# A nanobody against a Kutzneria helix-turn-helix domain protein

The target is a helix-turn-helix domain protein from Kutzneria.

Target sequence: MHESRDTESATFGALADPSRRAVLRLLSEHPELTASQIAAGFHHIGRTAVSTHLRILREAGLVQERRQGRFRLYSLRTRPVEEAVTVLSRLVTTHRHQPHHRVEQPIRLTGG

Starting nanobody, numbered sequentially along the chain: EVQLVESGGGLVQAGGSLRLSCVASGIISSDNMMAWYRQPPGNERDWVATIVDDKATYADSVKGRFTVSRDNAKNTLYLQMNSLEPEDTATYYCWDYDNMIWGQGTLVTVSS

Backbone model:
């Protein structure tokens, strides 16, 4: 239970940053990219920031890193993204299927 | 501009062998990092193998059965597939990391 909620929080935290979403978008368009290829797509934020974003994304489980010789290759991991989509979809589904009930407003009495 | 064309797919019985080719048109360095991917019917594209600097790495599901090689004189990447199983049925694509392009794919069907 707590582990699942911790993973969900890491995913949404990583997704909150627009630069990290842009990195994920780039990775979604390609099977794998090197760190240099990713950095080339984001000249405006510098190499150090790209490295930090990749670390945060990897620690959140949203990207996978593997070695091929001297290269580090990054790819999108879709499962945590799918899980996040499921969480959001359930909010919408639950609301739509909620029986129509009015929440009774508290009666204004001495207690409260 | 580089284009990749896969060929060699077809119908083969389980236990059989096929050799796929990926021919590059245009300027390709002999040091290009290249890969084979496959997409089983109704599923996502899966990594099969990557080669750079004459080093190849393989997905666990194909180790010992598949071999990547290249012929630089012909600008051709090969995938030798032995001991084929029905689970190897897929459209096979080559990917050029350096030019960030796919081929159009070649269908392999393995019947039992």
């Amino acid at each position: 239970m707590h582990e699942s909620r911790d993973t969900e929080s890491a995913t949404f935290g990583a997704l909150a940053d627009p630069s990290r979403r842009a990195v994920l978008r780039l990775l979604s368009e390609h099977p794998e990219l090197t760190a240099s290829q990713i950095a080339a797509g984001f000249h405006h934020i510098g190499r150090t920031a790209v490295s930090t974003h990749l670390r945060i994304l990897r620690e959140a489980g949203l990207v996978q890193e593997r070695r091929q010789g001297r290269f580090r290759l990054y790819s999108l991991r879709t499962r945590p993204v799918e899980e996040a989509v499921t969480v959001l979809s359930r909010l919408v589904t639950t609301h739509r299927h909620q029986p129509h009930h009015r929440v009774e407003q508290p009666i204004r009495l001495t207690g409260g | 501009e580089v284009q990749l064309v896969e060929s060699g797919g077809g119908l083969v019985q389980a236990g059989g062998s096929l050799r796929l080719s990926c021919v590059a048109s245009g300027i390709i360095s002999s040091d290009n990092m290249m890969a084979w991917y496959r997409q089983p019917p109704g599923n996502e594209r899966d990594w099969v193998a990557t080669i750079v600097d004459d080093k190849a790495t393989y997905a666990d599901s194909v180790k010992g059965r598949f071999t990547v090689s290249r012929d630089n004189a012909k600008n051709t990447l090969y995938l030798q597939m032995n001991s084929l199983e029905p689970e190897d049925t897929a459209t096979y694509y080559c990917w050029d990391y350096d030019n960030m392009i796919w081929g159009q794919g070649t269908l392999v069907t393995v019947s039992s």

All structures and outcomes here come from computational prediction rather than measurement, so real binding may differ.

## Contact points in CDR2 and CDR3

The first candidate carries p.Asp53Lys in the binder's CDR2, and its predicted binding is much weaker than that of the starting design. Asp53 forms a salt bridge with Arg70, which sits in a loop of the target. With lysine, the complex cannot be modelled reliably, so there are no new contacts to inspect. The likely trouble is that a positive charge now faces another positive charge. The starting design remains the parent sequence.

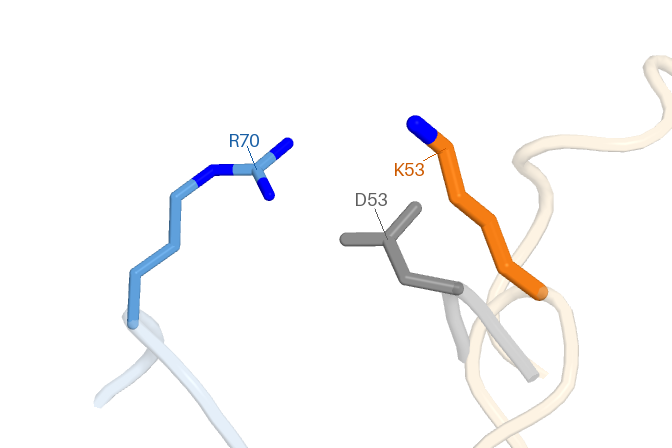
p.Asp53Lys is overlaid on the parent's pose near target Arg70, with the old side chain in gray, the new one in orange and the target in blue. Throughout, dashed lines are the polar contacts of just the one model drawn; a bond that most other predictions lack is treated as absent in the text.

In CDR3, p.Tyr97Asp gives a predicted loss. The binder's Tyr97 hydrogen-bonds to the target's Glu32 and Arg66, lies against Glu32 and Leu73, and uses its backbone to bond with Gln37. Again the candidate has no dependable placement. Aspartate is probably too short to span these partners, and it would bring a negative charge close to Glu32.

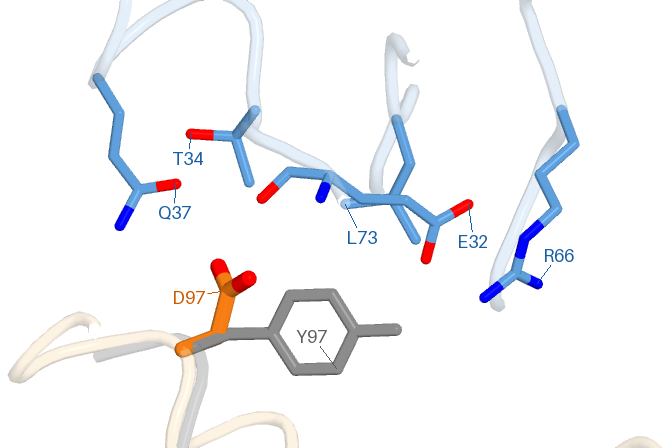
p.Tyr97Asp is overlaid on the parent's pose among target Glu32, Thr34, Gln37, Arg66 and Leu73.

With p.Trp95Ile, also in CDR3, predicted binding falls sharply. Trp95 rests against the target's Pro31, as do the binder's framework residues Tyr37 and Trp102. Aromatic faces make good partners for a proline ring, and isoleucine, though hydrophobic, offers no such broad, flat surface. That explanation is an inference, since the candidate's pose is too uncertain to read.

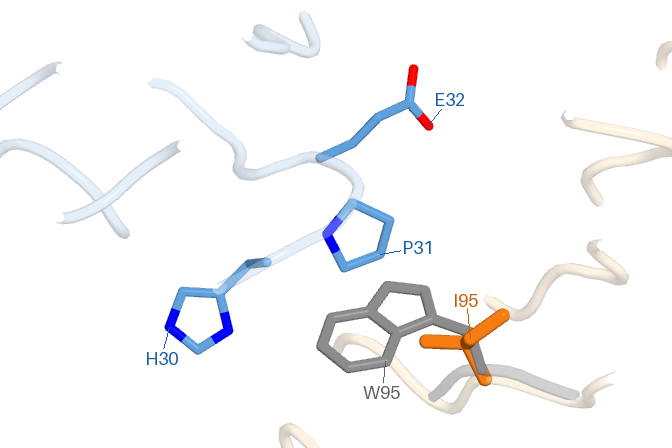
p.Trp95Ile is overlaid on the parent's pose beside target His30, Pro31 and Glu32.

## CDR2 and the target segment from Arg66 to Phe71

The change p.Val52Gly produces a large predicted gain. The binder's Val52 touches the target's Gln68 with its side chain, whereas Gly52 makes a backbone hydrogen bond to that residue. Its neighbour Asp53 now lies against target Arg70 and bonds to its backbone, in addition to the salt bridge. In CDR1, Met33 trades contact with target Leu73 for contact with Gln68.

Removing the branched side chain seems to let CDR2 settle closer to the target, and glycine's flexible backbone may help it do so. This candidate becomes the parent sequence.

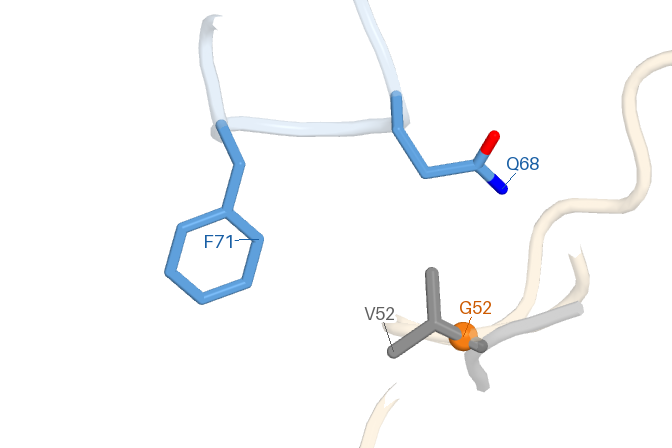
p.Val52Gly is shown with target Gln68 and Phe71.

Next door, p.Asp53Glu makes predicted binding weaker. In the new parent, Asp53 nestles against the target's Gly69, Arg70 and Phe71 while holding Arg70 by both side chain and backbone. Glutamate has the same charge but keeps no consistent contact with the target. The binder also loses the bond from Gly52 to Gln68 and the contact between Lys55 and Gly69.

Some framework contacts appear, with binder Tyr37 lying against target Glu32 and binder Glu44 bonding to target Thr78, but they do not compensate. One extra methylene group apparently spoils a close fit, so charge alone is not enough here.

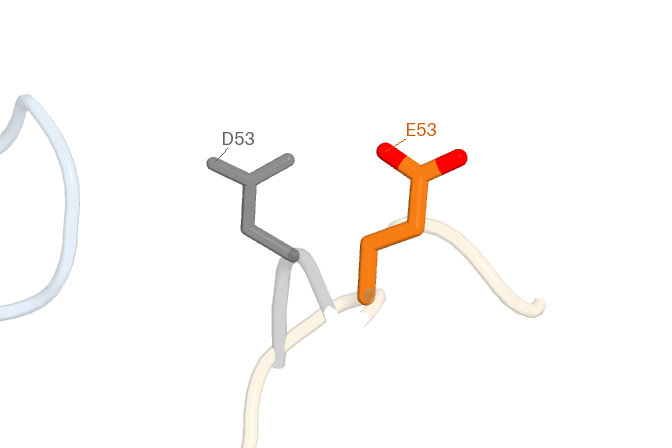
p.Asp53Glu is shown with the parent overlaid on the candidate's pose, and no target residue is near enough to be drawn.

The next candidate combines p.Ile51Leu and p.Asp54Gly in CDR2, and its predicted binding is stronger. The binder's residue 51 only grazes target Gln68 whether it is isoleucine or leucine, and residue 54 has no lasting target contact in either form. The contacts therefore do not explain the gain. An effect on the shape of the loop is possible, but neither change can be credited on its own. Both are carried into the parent sequence.

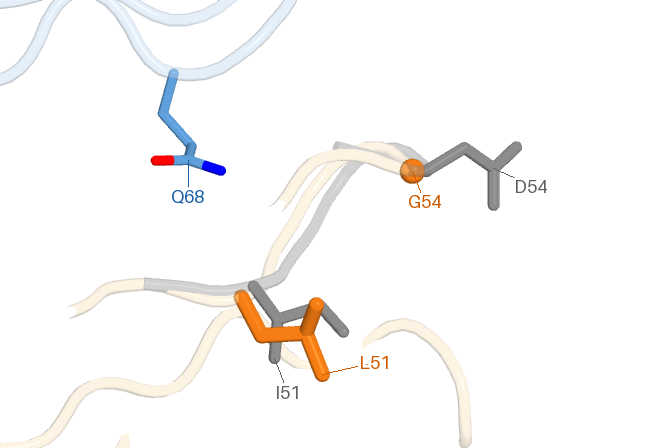
p.Ile51Leu and p.Asp54Gly are shown with target Gln68.

A large predicted loss follows p.Asp53Met. The binder's methionine still touches the target's Phe71, but it gives up Gly69 and every interaction that aspartate makes with Arg70. A hydrophobic side chain can lie against the phenyl ring, yet it cannot form a salt bridge, and contact with the ring seems a poor substitute.

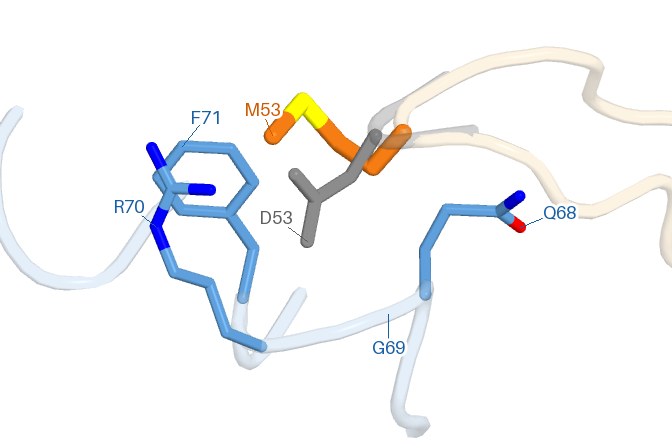
p.Asp53Met is shown with target Gln68, Gly69, Arg70 and Phe71.

Further along CDR2, p.Thr57Tyr leaves predicted binding far weaker. In the parent, Thr57 hydrogen-bonds to the target's Arg66 and Gln68 and also rests against Gln68. Tyrosine keeps only the packing. Nearby, binder Met33 loses its contact with Gln68, Gly52 loses its backbone bond, and Asp53 comes away from Gly69.

The bulky ring probably disturbs the seating of the whole loop, and its hydroxyl lies too far out to replace that of threonine. The binder's Glu44 gains a salt bridge to target Arg77 and contacts with Thr78, without rescuing the candidate.

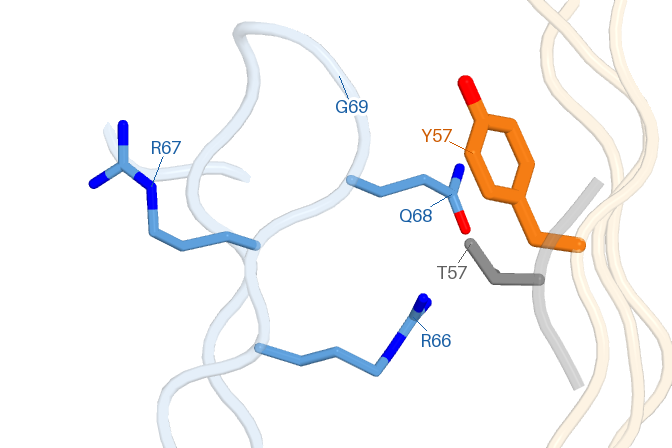
p.Thr57Tyr is shown with target Arg66, Arg67, Gln68 and Gly69.

## Around target Glu32 and Arg70

Back in CDR3, p.Tyr97Leu results in a predicted loss. The binder's leucine fits against the target's Glu32, Gln37 and Leu73 and keeps the backbone bond to Gln37. It cannot make tyrosine's hydrogen bonds to Glu32 and Arg66, however, and binder Thr57 also loses its bond to Arg66. Glu44 again reaches target Arg77 and Thr78. Hydrophobic bulk appears to do only part of tyrosine's job.

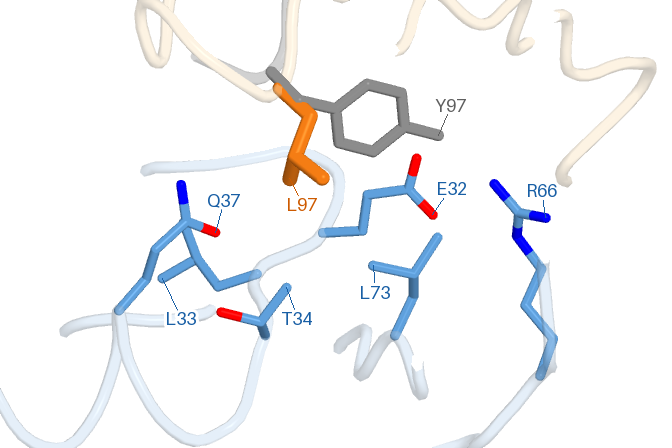
p.Tyr97Leu is shown with target Glu32, Leu33, Thr34, Gln37, Arg66 and Leu73.

When p.Gly52Arg and p.Asp53Leu are made together in CDR2, predicted binding is much weaker. No trustworthy pose emerges to compare with the parent, where Gly52 bonds to target Gln68 and Asp53 holds Arg70. The pair puts a long, positive side chain where the fit seems tight and removes the acid that partners Arg70. Either could be damaging, and this candidate cannot separate them.

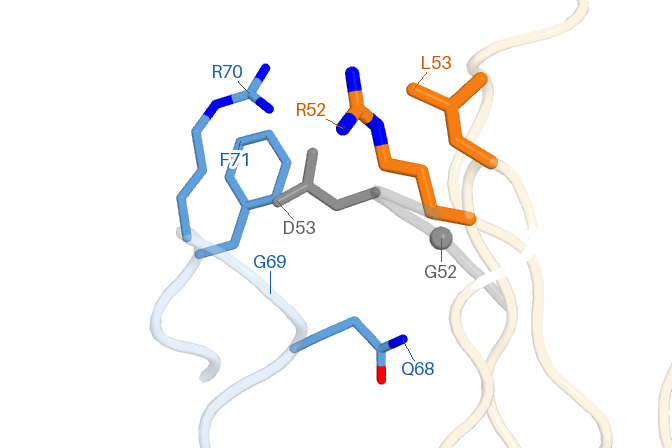
p.Gly52Arg and p.Asp53Leu are overlaid on the parent's pose near target Gln68, Gly69, Arg70 and Phe71.

For p.Tyr97Asn, predicted binding is weaker than the parent's. The binder's asparagine keeps the backbone bond to target Gln37 and finds new hydrogen bonds to Gln37 and to the backbone of Glu32. It no longer reaches Arg66, and the ring's packing against Glu32 and Leu73 is gone. Taken with the leucine result, this suggests that the site favors both a broad packing surface and a far-reaching polar group, which tyrosine supplies in one side chain.

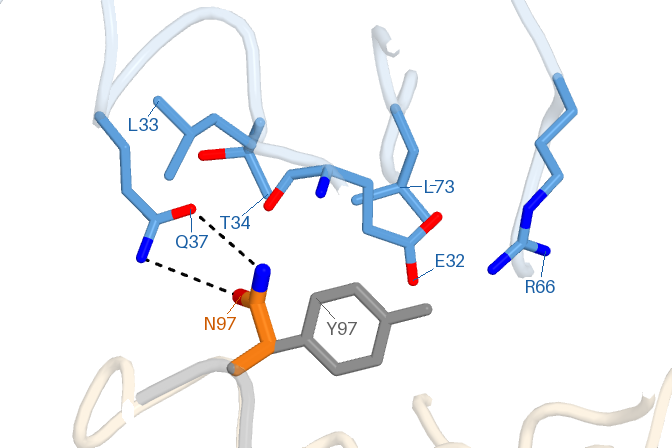
p.Tyr97Asn is shown with target Glu32, Leu33, Thr34, Gln37, Arg66 and Leu73.

Pairing p.Asp53Ala with p.Tyr97Glu brings a large predicted loss. The binder's Ala53 touches the target's Gln68 and Phe71 but has no hold on Gly69 or Arg70. Glu97 keeps the backbone bond to Gln37 and lies against Gln37 and Leu73, while the hydrogen bonds to Glu32 and Arg66 disappear. Binder Met100 picks up a contact with target Leu33. Polar interactions are lost in both CDRs at once, so the outcome cannot be assigned to either change.

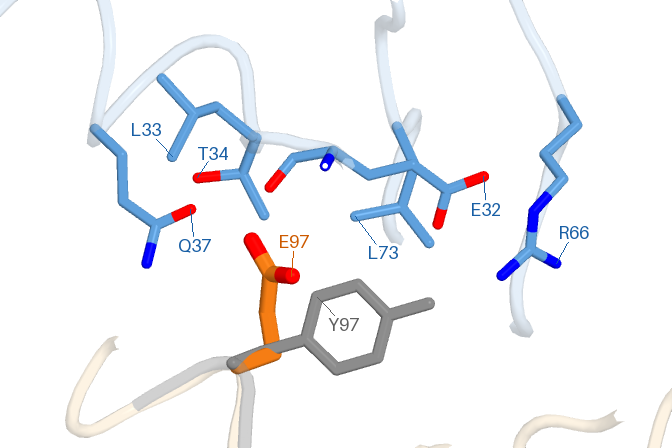
p.Tyr97Glu, one of this candidate's two changes, is shown with target Glu32, Leu33, Thr34, Gln37, Arg66 and Leu73.

## The surfaces at target His30 and Gln68

With p.Met100Phe in CDR3, predicted binding is stronger. In the parent, Met100 lies against only the target's His30, while phenylalanine extends to Leu33 and Gln37 as well. A hydrophobic side chain that is less flexible than methionine may sit better on this patch. The change joins the parent sequence.

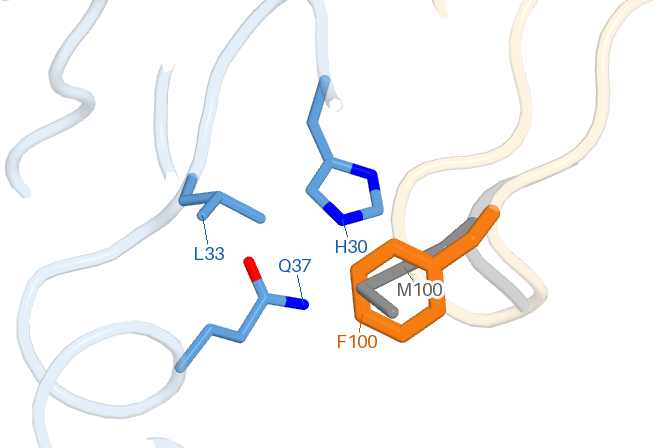
p.Met100Phe is shown with target His30, Leu33 and Gln37.

In CDR2, p.Gly52Lys leads to a predicted loss. The binder's lysine reaches the target's Phe71, but glycine's backbone bond to Gln68 is lost. Asp53 also loses its packing against Gly69 and Arg70 and its bond to the Arg70 backbone, while Glu44 gains a bond to target Thr78. Much of what arrived with glycine is thus undone, which supports the idea that a side chain here keeps the loop from seating closely.

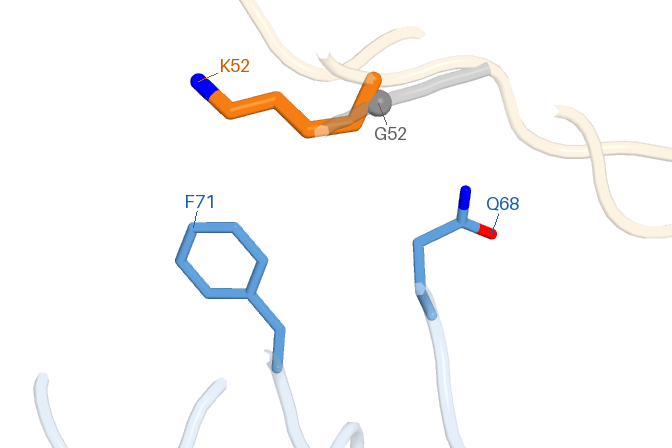
p.Gly52Lys is shown with target Gln68 and Phe71.

The change p.Phe100Leu leaves predicted binding essentially unchanged. The binder's leucine touches target His30 but not Leu33 or Gln37, so it makes do with the same partner that methionine had. Phenylalanine's wider reach therefore cannot by itself explain its advantage over methionine, and an aromatic ring does not seem to be required. The parent sequence keeps Phe100.

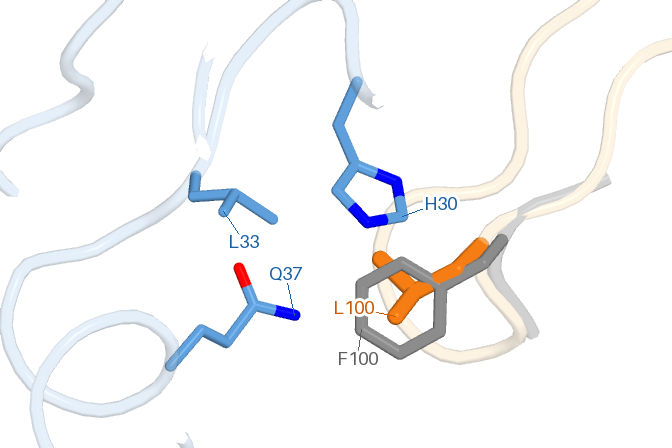
p.Phe100Leu is shown with target His30, Leu33 and Gln37.

At the same position, p.Phe100Trp weakens predicted binding. The binder's tryptophan meets the same target residues as phenylalanine, namely His30, Leu33 and Gln37, so the contacts do not account for the loss. The larger ring may simply be harder to accommodate. Phe100 stays.

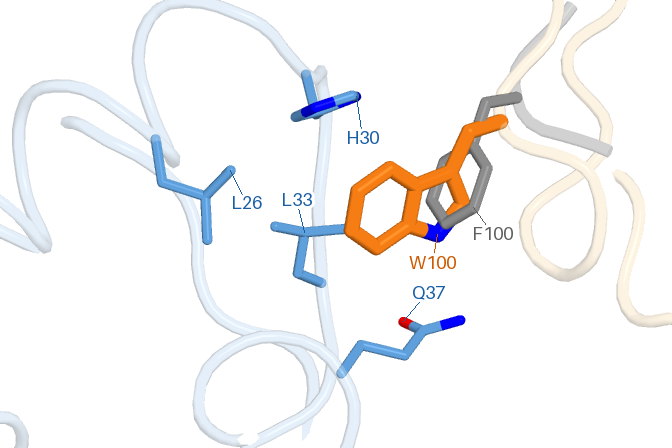
p.Phe100Trp is shown with target Leu26, His30, Leu33 and Gln37.

## The interface as a whole

The best design carries p.Ile51Leu, p.Val52Gly, p.Asp54Gly and p.Met100Phe. Its predicted binding is much stronger than that of the starting nanobody, although confidence in the modelled interface is only moderate.

Final sequence: EVQLVESGGGLVQAGGSLRLSCVASGIISSDNMMAWYRQPPGNERDWVATLGDGKATYADSVKGRFTVSRDNAKNTLYLQMNSLEPEDTATYYCWDYDNFIWGQGTLVTVSS

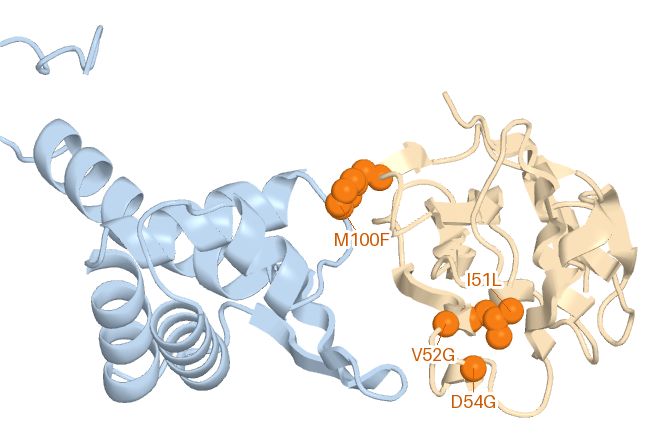
The final complex is shown with the target in pale blue, the binder in pale orange and the side chains that differ from the start as orange spheres.

Along the target segment from Arg66 to Phe71, the predictions favor a closely seated CDR2 with short side chains. Glycine at binder position 52 allows a backbone bond to Gln68, aspartate at 53 pairs with Arg70, and threonine at 57 bonds to Arg66 and Gln68. Leu51 and Gly54 are favored as a pair, for reasons the contacts do not reveal. The things to avoid are bulk at 52 or 57 and a positive, hydrophobic or even slightly longer acidic side chain at 53.

Around the target loop from His30 to Leu33, the predictions favor aromatic and hydrophobic side chains. The binder does best with tryptophan at 95 against Pro31, and with tyrosine at 97, which links Glu32 to Arg66 while covering Leu73. Position 100 suits phenylalanine or leucine better than methionine or tryptophan. New contacts from binder Glu44 to target Arg77 or Thr78 appear only in candidates with weaker predicted binding, so the predictions favor preserving the CDR2 and CDR3 interactions over reaching for that outlying patch.